# Substitutions in a minibinder against a Caulobacter DUF1036 protein

Target, a DUF1036 domain-containing protein from an unclassified Caulobacter: MNITTSGRALLAAGLVLAATTSGPAPSARADARYVEVDFCNDDDQVISVAMAHYDTPLFGQYVIRGWYTIAPHTCRHEDIARGGVLYTFAGSPDGHEWDGDTRFCVPLKAFNRPATQEDECAEGEAPFRFEAHVLPWDDTYTVRFSR

Starting binder, 71 residues: QILSKEEVEEEFEDYLESVNFTEKSPFSKKMKRRIYKYLLKGIEKLLEKSGGKYEDEIEKLRDRVKELLKQ

Predicted complex (target, then binder):
Amino acid sequence: MNITTSGRALLAAGLVLAATTSGPAPSARADARYVEVDFCNDDDQVISVAMAHYDTPLFGQYVIRGWYTIAPHTCRHEDIARGGVLYTFAGSPDGHEWDGDTRFCVPLKAFNRPATQEDECAEGEAPFRFEAHVLPWDDTYTVRFSR
Amino acid sequence: QILSKEEVEEEFEDYLESVNFTEKSPFSKKMKRRIYKYLLKGIEKLLEKSGGKYEDEIEKLRDRVKELLKQ
Repeated sequence: MNITTSGRALLAAGLVLAATTSGPAPSARADARYVEVDFCNDDDQVISVAMAHYDTPLFGQYVIRGWYTIAPHTCRHEDIARGGVLYTFAGSPDGHEWDGDTRFCVPLKAFNRPATQEDECAEGEAPFRFEAHVLPWDDTYTVRFSR
Repeated sequence: QILSKEEVEEEFEDYLESVNFTEKSPFSKKMKRRIYKYLLKGIEKLLEKSGGKYEDEIEKLRDRVKELLKQ
């Protein structure tokens, strides 16, 4: 996280422009090509999450990213591109897995790269089974990791 | 195919980092074993491709992962 987003501006005395009430402010930018997704850990243990999703709304290349830890009863927020399915895998230290039917080859190093689904994963990769989430038209979506 | 010394060093460092990361991560024993199994296969392949470069280091890492799999 970066510093210094809030320098104190000194005010030149005497020019408070009358607030022109300009016409309606531009609407807040929700980029309709993205969904605001919360990944929420409803469990009592930390979880480790990998995800696959489109990298951009216009040209659907899947990327796979991980590992992210999410503390118990905490959410991680991500903006996810529309046009594809959101895939997730999560696991807890006691061996519970939140998985599904879609297989991806997961790099065993720190990763954010194009996703692959070969029958036999390349060296340095392992297969994991991901759950599919079809993103709704709504601006927001929640993926919950609960038992 | 035999890798250059630079390529072997890079792949070795990546595998070492992955083993260290996996060991300290809050993964289950089952998940760590799954990951270690695939890391071992990759490390053994690197040893084959190394042409003797960094051989002692790669063998030590291989043996370390074999021990982690016994736990």

The site combined an aromatic and aliphatic surface (the target's Trp67, Phe89, Leu108 and Phe128) with Lys109 and an acidic loop around Glu123. The binder met it with two helices and their connecting loop. All structures and substitution effects were computed, not measured. Each step was compared with its parent, the best design up to that point.

## Step 1: D14E and G42K

This pair left the binder's predicted hold about as it was. In helix 1, Glu14 kept Asp14's salt bridge to the target's Lys109 and also reached Glu123. In helix 2, Gly42 had only grazed the target, whereas Lys42 paired with Glu120 and hydrogen-bonded to the Cys121 backbone. Lost packing at the binder's Pro26 may have offset these gains. The parent was retained.

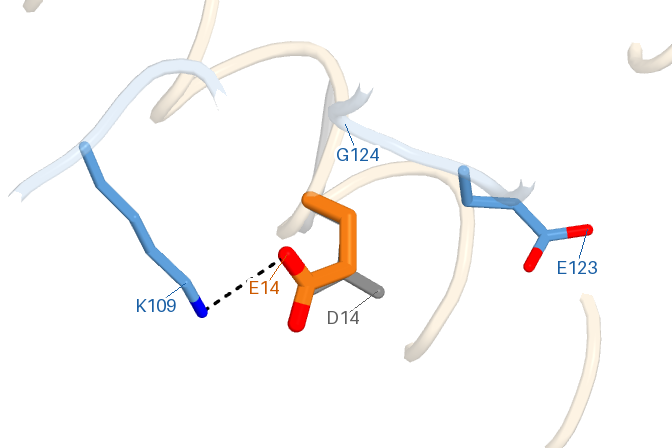
D14E near the target's Lys109, Glu123 and Gly124, with the old binder overlaid on the new pose (old side chain gray, new orange, target residues blue). The close-ups each come from a single predicted structure, whose polar contacts are dashed; some don't hold up in repeat predictions, and the text doesn't count them.

## Step 2: F21L and F27Y

The modelled interface was far worse than the parent's. Phe21 in helix 1 and Phe27 in the binder's loop had both rested on the target's Trp67, with Phe27 also against Ser48. The variant could not be placed reliably and was dropped. Either losing a ring or adding a hydroxyl could have disturbed this packing.

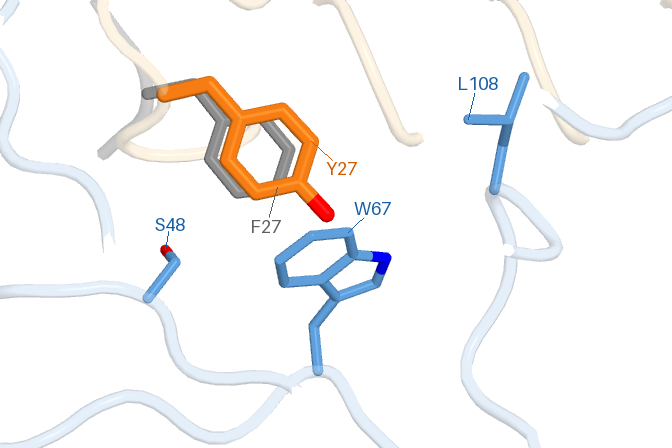
F27Y near the target's Ser48, Trp67 and Leu108.

## Step 3: D14E and Y15I

These substitutions raised predicted affinity, and the variant became the parent. Glu14 preserved the salt bridge to the target's Lys109. Tyr15 had packed against the target's Gly124 and hydrogen-bonded to its backbone, while the smaller Ile15 lay against Glu123. The binder's Glu17 also gained contact with Lys109. Helix 1 may have seated better, although neither substitution was tested alone.

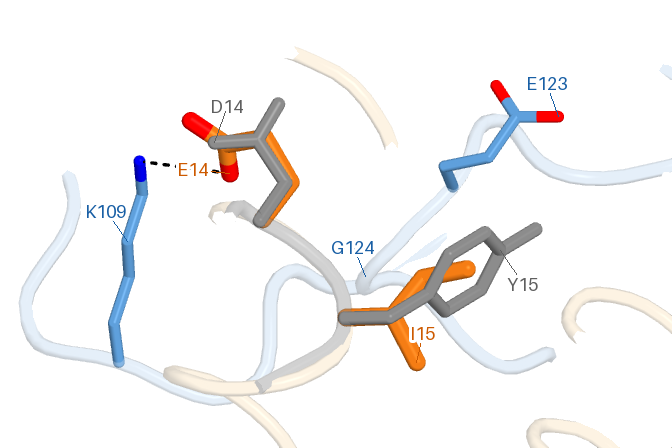
Y15I and D14E near the target's Lys109, Glu123 and Gly124, with the old binder overlaid on the new pose.

## Step 4: I15M and E17P

Carrying these, the binder was expected to attach far less firmly, so the parent stayed. Met15 still touched the target's Glu123, but Pro17 gave up Glu17's packing on Lys109 and only brushed Leu108. Proline lacks a backbone NH and may have distorted helix 1, which would fit the more distant losses at the target's Val46, Trp67 and Gly95.

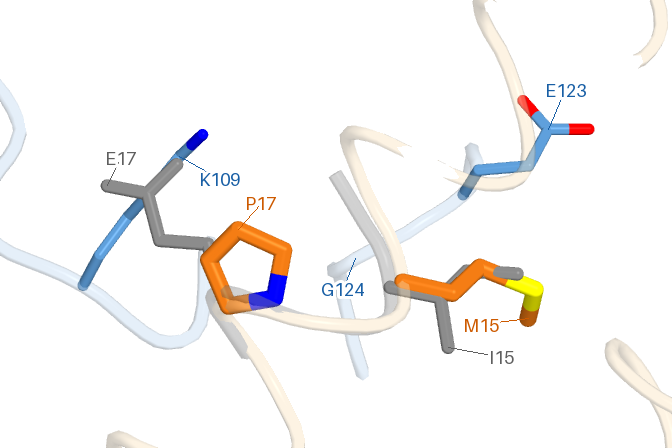
I15M and E17P near the target's Lys109, Glu123 and Gly124.

## Step 5: F21D and Y38I

The predicted hold was far looser, and the pair was discarded. In the parent, Phe21 lay against the target's Trp67, Leu108 and Lys109. Tyr38, in helix 2, packed on Cys121, Ala126 and Pro127 and hydrogen-bonded to the Cys121 backbone. No dependable pose emerged, plausibly because both rings were gone and a carboxylate replaced a nonpolar contact.

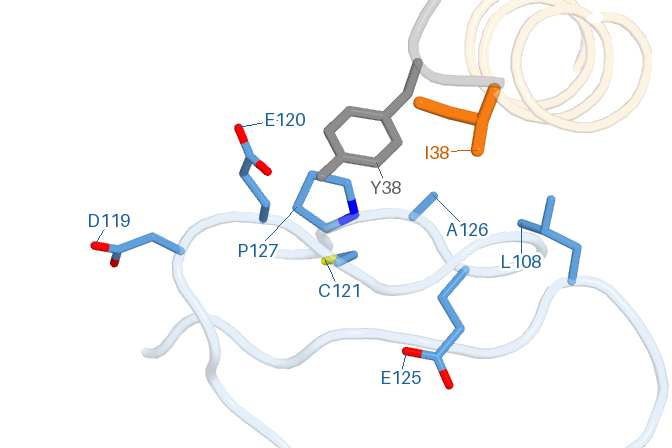
Y38I near the target's Cys121, Ala126 and Pro127.

## Step 6: S28I and Y38L

The computed interface fell far below the parent's, and neither substitution was kept. The binder's Ser28 had sat in the loop against the target's Pro93, where isoleucine may have been too bulky. Leucine could not supply Tyr38's hydrogen bond to the target's Cys121. The variant's placement was too uncertain to separate these possibilities.

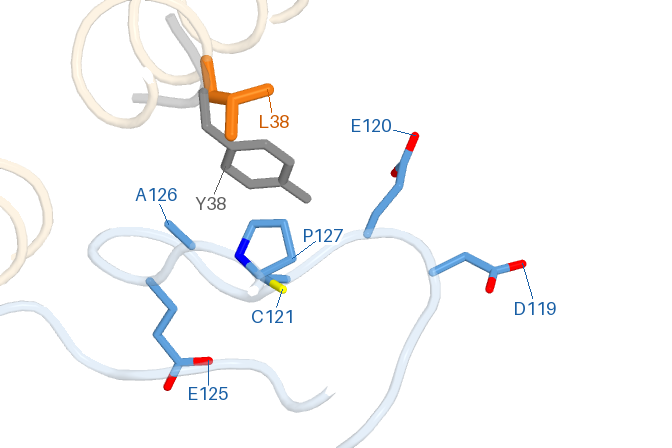
Y38L near the target's Cys121, Ala126 and Pro127, with the variant overlaid on the parent's pose.

## Step 7: Y38E and L39I

This pair lowered predicted affinity and was set aside. Glu38 still packed on the target's Ala126 and Pro127 but lost Cys121, and it brought negative charge toward an acidic loop. Ile39 touched Leu108, where Leu39 had touched Gly124. The binder's Ser18 and Lys49 also lost polar links to Gly124 and Glu123, respectively, suggesting a weaker grip on that loop.

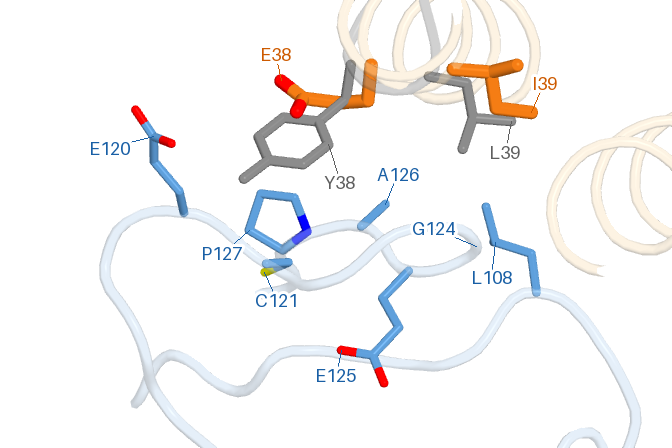
Y38E and L39I near the target's Leu108, Cys121, Gly124, Ala126 and Pro127.

## Step 8: E14Q and F21I

The binder was predicted to attach much less firmly, leaving the parent in place. Gln14 lacked the charge for Glu14's salt bridge to the target's Lys109, and Ile21 lacked the flat ring that had spanned Trp67, Leu108 and Lys109. Either loss could have mattered, but no trustworthy pose was obtained.

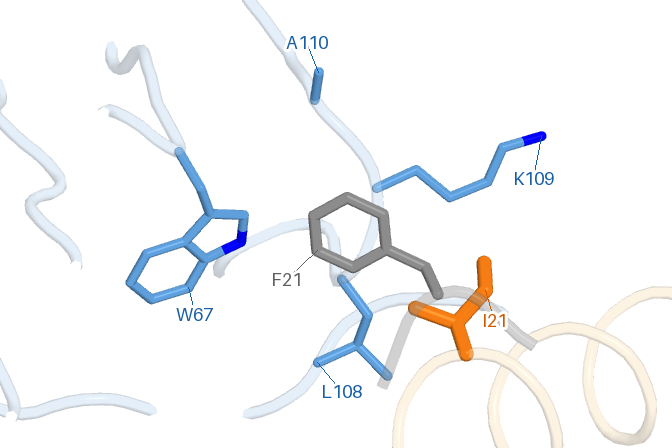
F21I near the target's Trp67, Leu108 and Lys109.

## Step 9: E11M and S28N

The modelled hold loosened greatly, and the variant, which had no clear binding position, was dropped. Glu11 in helix 1 had packed against the target's Glu123 despite their like charges. Methionine removed that repulsion, so charge did not explain the result. Asn28 may have fitted poorly where serine had met the target's Pro93.

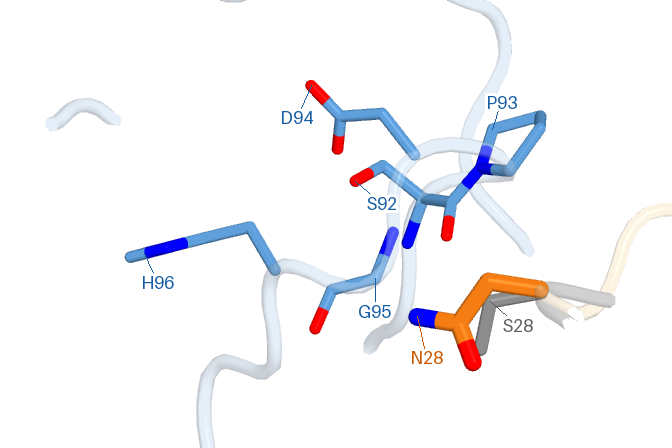
S28N near the target's Pro93, Asp94 and Gly95, with the variant overlaid on the parent's pose.

## Step 10: S18A and G42Q

The predicted interface was better than the parent's, and both substitutions were carried forward. In helix 1, Ala18 gave up Ser18's hydrogen bond to the target's Gly124 backbone but packed on both Gly124 and Leu108. Gly42 had made no lasting contact, whereas Gln42 hydrogen-bonded to the backbone of Cys121, Ala122, Gly124 and Glu125 and packed on Glu123.

An amide both donates and accepts hydrogen bonds, which suits exposed loop backbone and may explain why Lys42 had not brought a similar gain. The contributions of Ala18 and Gln42 were not separated, however.

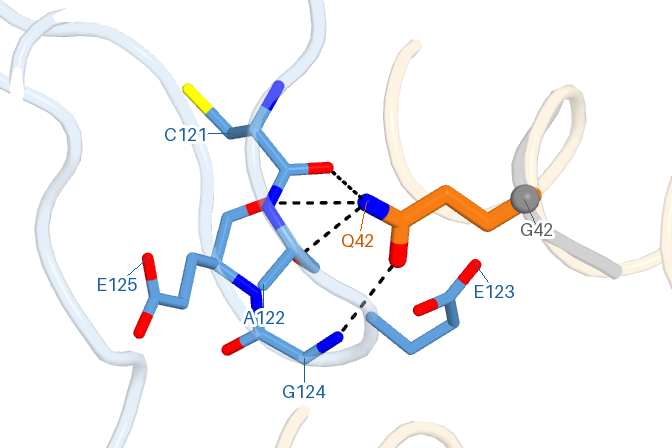
G42Q near the target's loop from Cys121 to Glu125.

## Step 11: E11V and F27Y

These substitutions sharply lowered predicted affinity and were discarded without a reliable pose. Valine replaced the glutamate that had touched the target's Glu123, and it is less suited to a helix. Tyr27 again added a hydroxyl to the ring facing Ser48 and Trp67. Its recurrence from step 2 cast suspicion on it without isolating it.

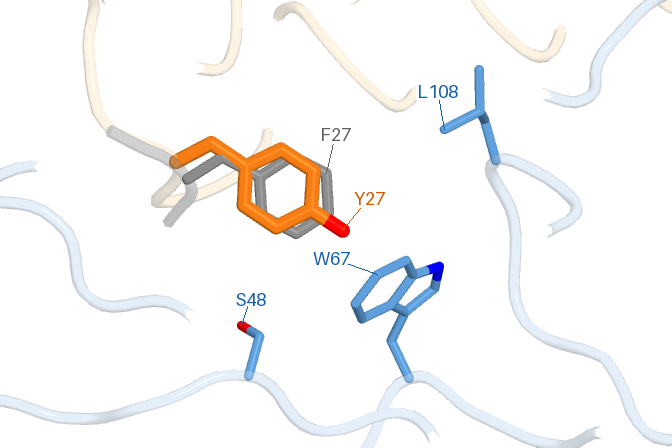
F27Y near the target's Ser48, Trp67 and Leu108.

## Step 12: E17R and Y38H

The binder was expected to attach about as firmly as before, and the parent stayed. Like Glu17, Arg17 packed on the target's Lys109, though now with like charges close together. His38 kept the Ala126 and Pro127 contacts and exchanged the backbone hydrogen bond to Cys121 for one to Glu125. A smaller hydrogen-bonding ring apparently could stand in for tyrosine.

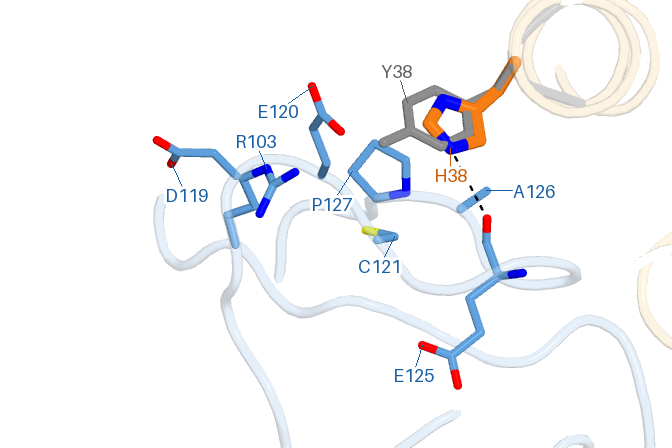
Y38H near the target's Cys121, Glu125, Ala126 and Pro127.

## Step 13: P26M and M31I

The predicted hold was essentially unchanged, so neither was adopted. In the binder's loop, Met26 touched the target's Val46 as proline had. In helix 2, Ile31 kept Phe128 and gained Glu97 but lost Met31's reach to Trp67 and Phe89. A new salt bridge from the binder's Lys30 to Glu97 may have compensated.

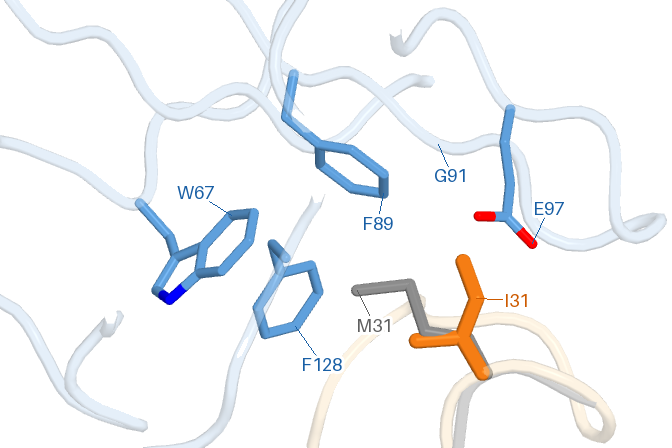
M31I near the target's Trp67, Phe89, Glu97 and Phe128.

## Step 14: E11A and S28T

The computed interface was far poorer, and the parent was retained. Ala11 still touched the target's Glu123, but Thr28 met Gly95 instead of Pro93. The binder's Pro26, Phe27 and Met31 lost contact with Val46, Ser48 and Trp67, respectively. Losses clustered around position 28 suggested that the added methyl displaced the loop, though Ala11 could not be excluded.

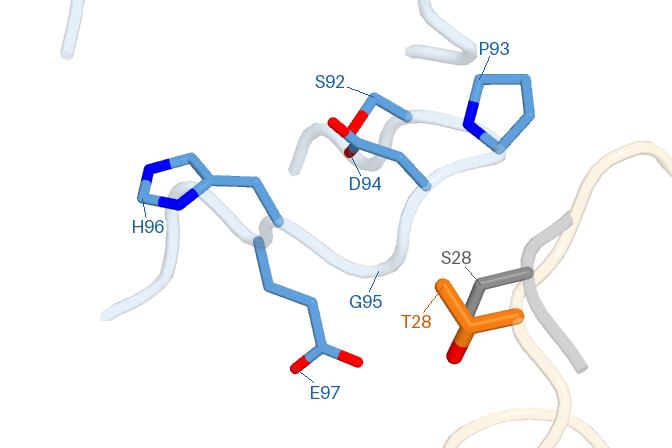
S28T near the target's Pro93, Asp94 and Gly95.

## Step 15: I15Y and F27A

This pair greatly reduced predicted affinity and was dropped. Tyr15 restored the starting residue where isoleucine had touched the target's Glu123, while Ala27 removed the ring on Ser48 and Trp67. The variant had no credible pose. Since the starting design had accommodated Tyr15, the missing ring seemed the likelier cause.

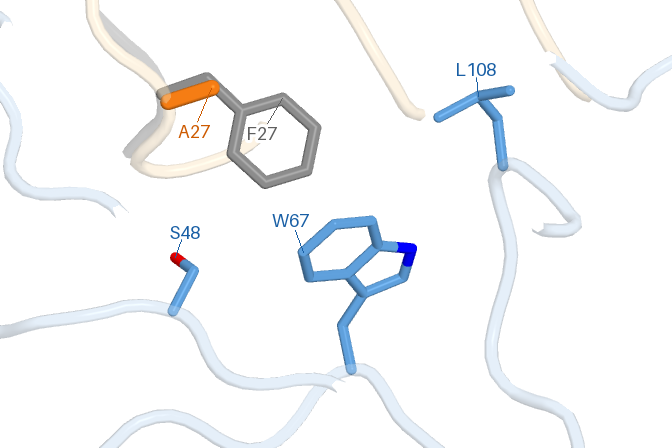
F27A near the target's Ser48, Trp67 and Leu108, with the variant overlaid on the parent's pose.

## Step 16: F21W and I35V

The binder was predicted to attach with similar firmness, and the parent stood. Trp21 preserved phenylalanine's contacts with the target's Trp67, Leu108 and Lys109. In helix 2, the shorter Val35 kept Leu108 but no longer reached Phe128. The binder's Glu17, Pro26 and Met31 also lost some packing, yet a larger aromatic at position 21 appeared acceptable.

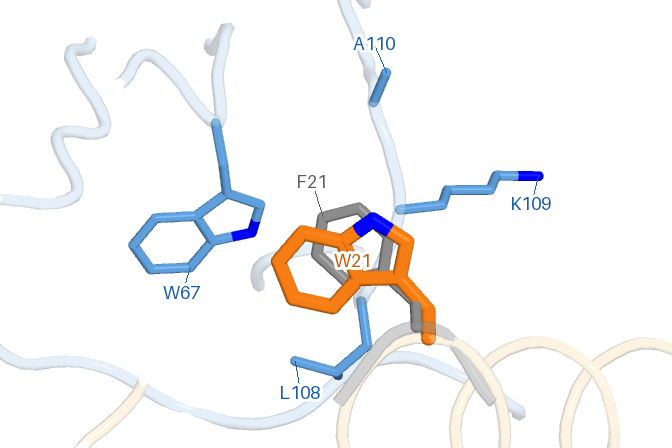
F21W near the target's Trp67, Leu108 and Lys109.

## Step 17: E14K and F21I

The modelled hold became far looser, so both were rejected. Lys14 kept contact with the target's Glu123 but forfeited the salt bridge to Lys109. Ile21 still touched Leu108 and Lys109 but fell short of Trp67. As in step 8, the acid and the ring were removed together, leaving their individual costs unknown.

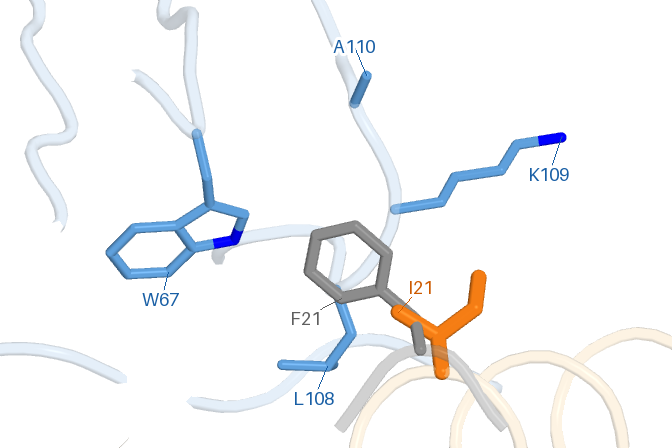
F21I near the target's Trp67, Leu108 and Lys109.

## Step 18: F21K and K45E

The predicted interface was much worse, and the parent was kept. Lys21 touched only the target's Lys109, losing Trp67 and Leu108. In helix 2, Glu45 replaced Lys45's salt bridge to the target's Glu120 with a close pairing of like charges. Lost nonpolar packing and new repulsion probably both contributed.

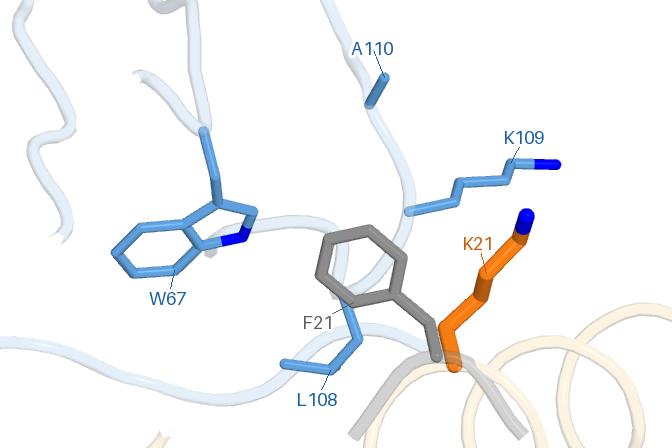
F21K near the target's Trp67, Leu108 and Lys109.

## The final design

The best design came from step 10 and carried D14E, Y15I, S18A and G42Q. Its interface was modelled with confidence and was predicted to be far better than the starting one.

Final binder: QILSKEEVEEEFEEILEAVNFTEKSPFSKKMKRRIYKYLLKQIEKLLEKSGGKYEDEIEKLRDRVKELLKQ

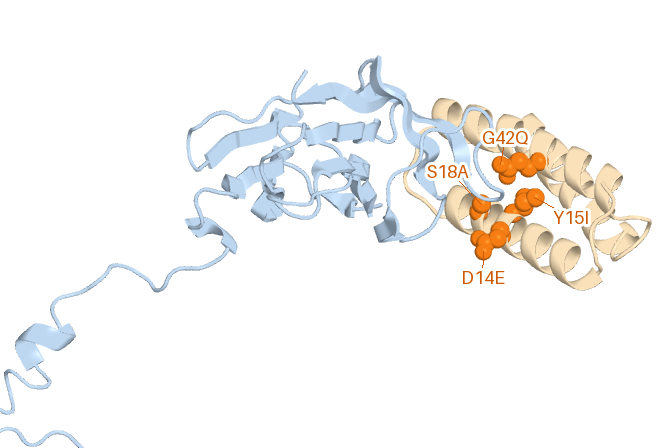
The final complex, with the target pale blue, the binder pale orange and side chains that differ from the start as orange spheres.

## What the predictions favored

Substitutions always came in pairs, so these preferences were inferences. Against the target's Trp67, the predictions favored aromatics: Phe or Trp at binder position 21 and Phe at 27. Serine was preferred at 28, beside Pro93. Nonpolar residues at binder positions 31 and 35 covered Phe128 and Leu108, with some latitude in size.

Along the target's acidic loop, the favored binder residues were Ile15, Ala18, a hydrogen-bonding ring (Tyr or His) at 38, and Gln42 to engage the backbone. The best design also paired its Glu14 with the target's Lys109, Arg34 with Glu97, Lys45 with Glu120 and Lys49 with Glu123.

The predictions argued against nonaromatic residues at binder positions 21 and 38, Tyr or Ala at 27, anything larger than serine at 28, proline at 17, and losing the charge pairing at 14 or 45. Replacing Glu11 never helped despite its nearness to the target's Glu123, but every attempt also altered position 27 or 28, so its role remained open.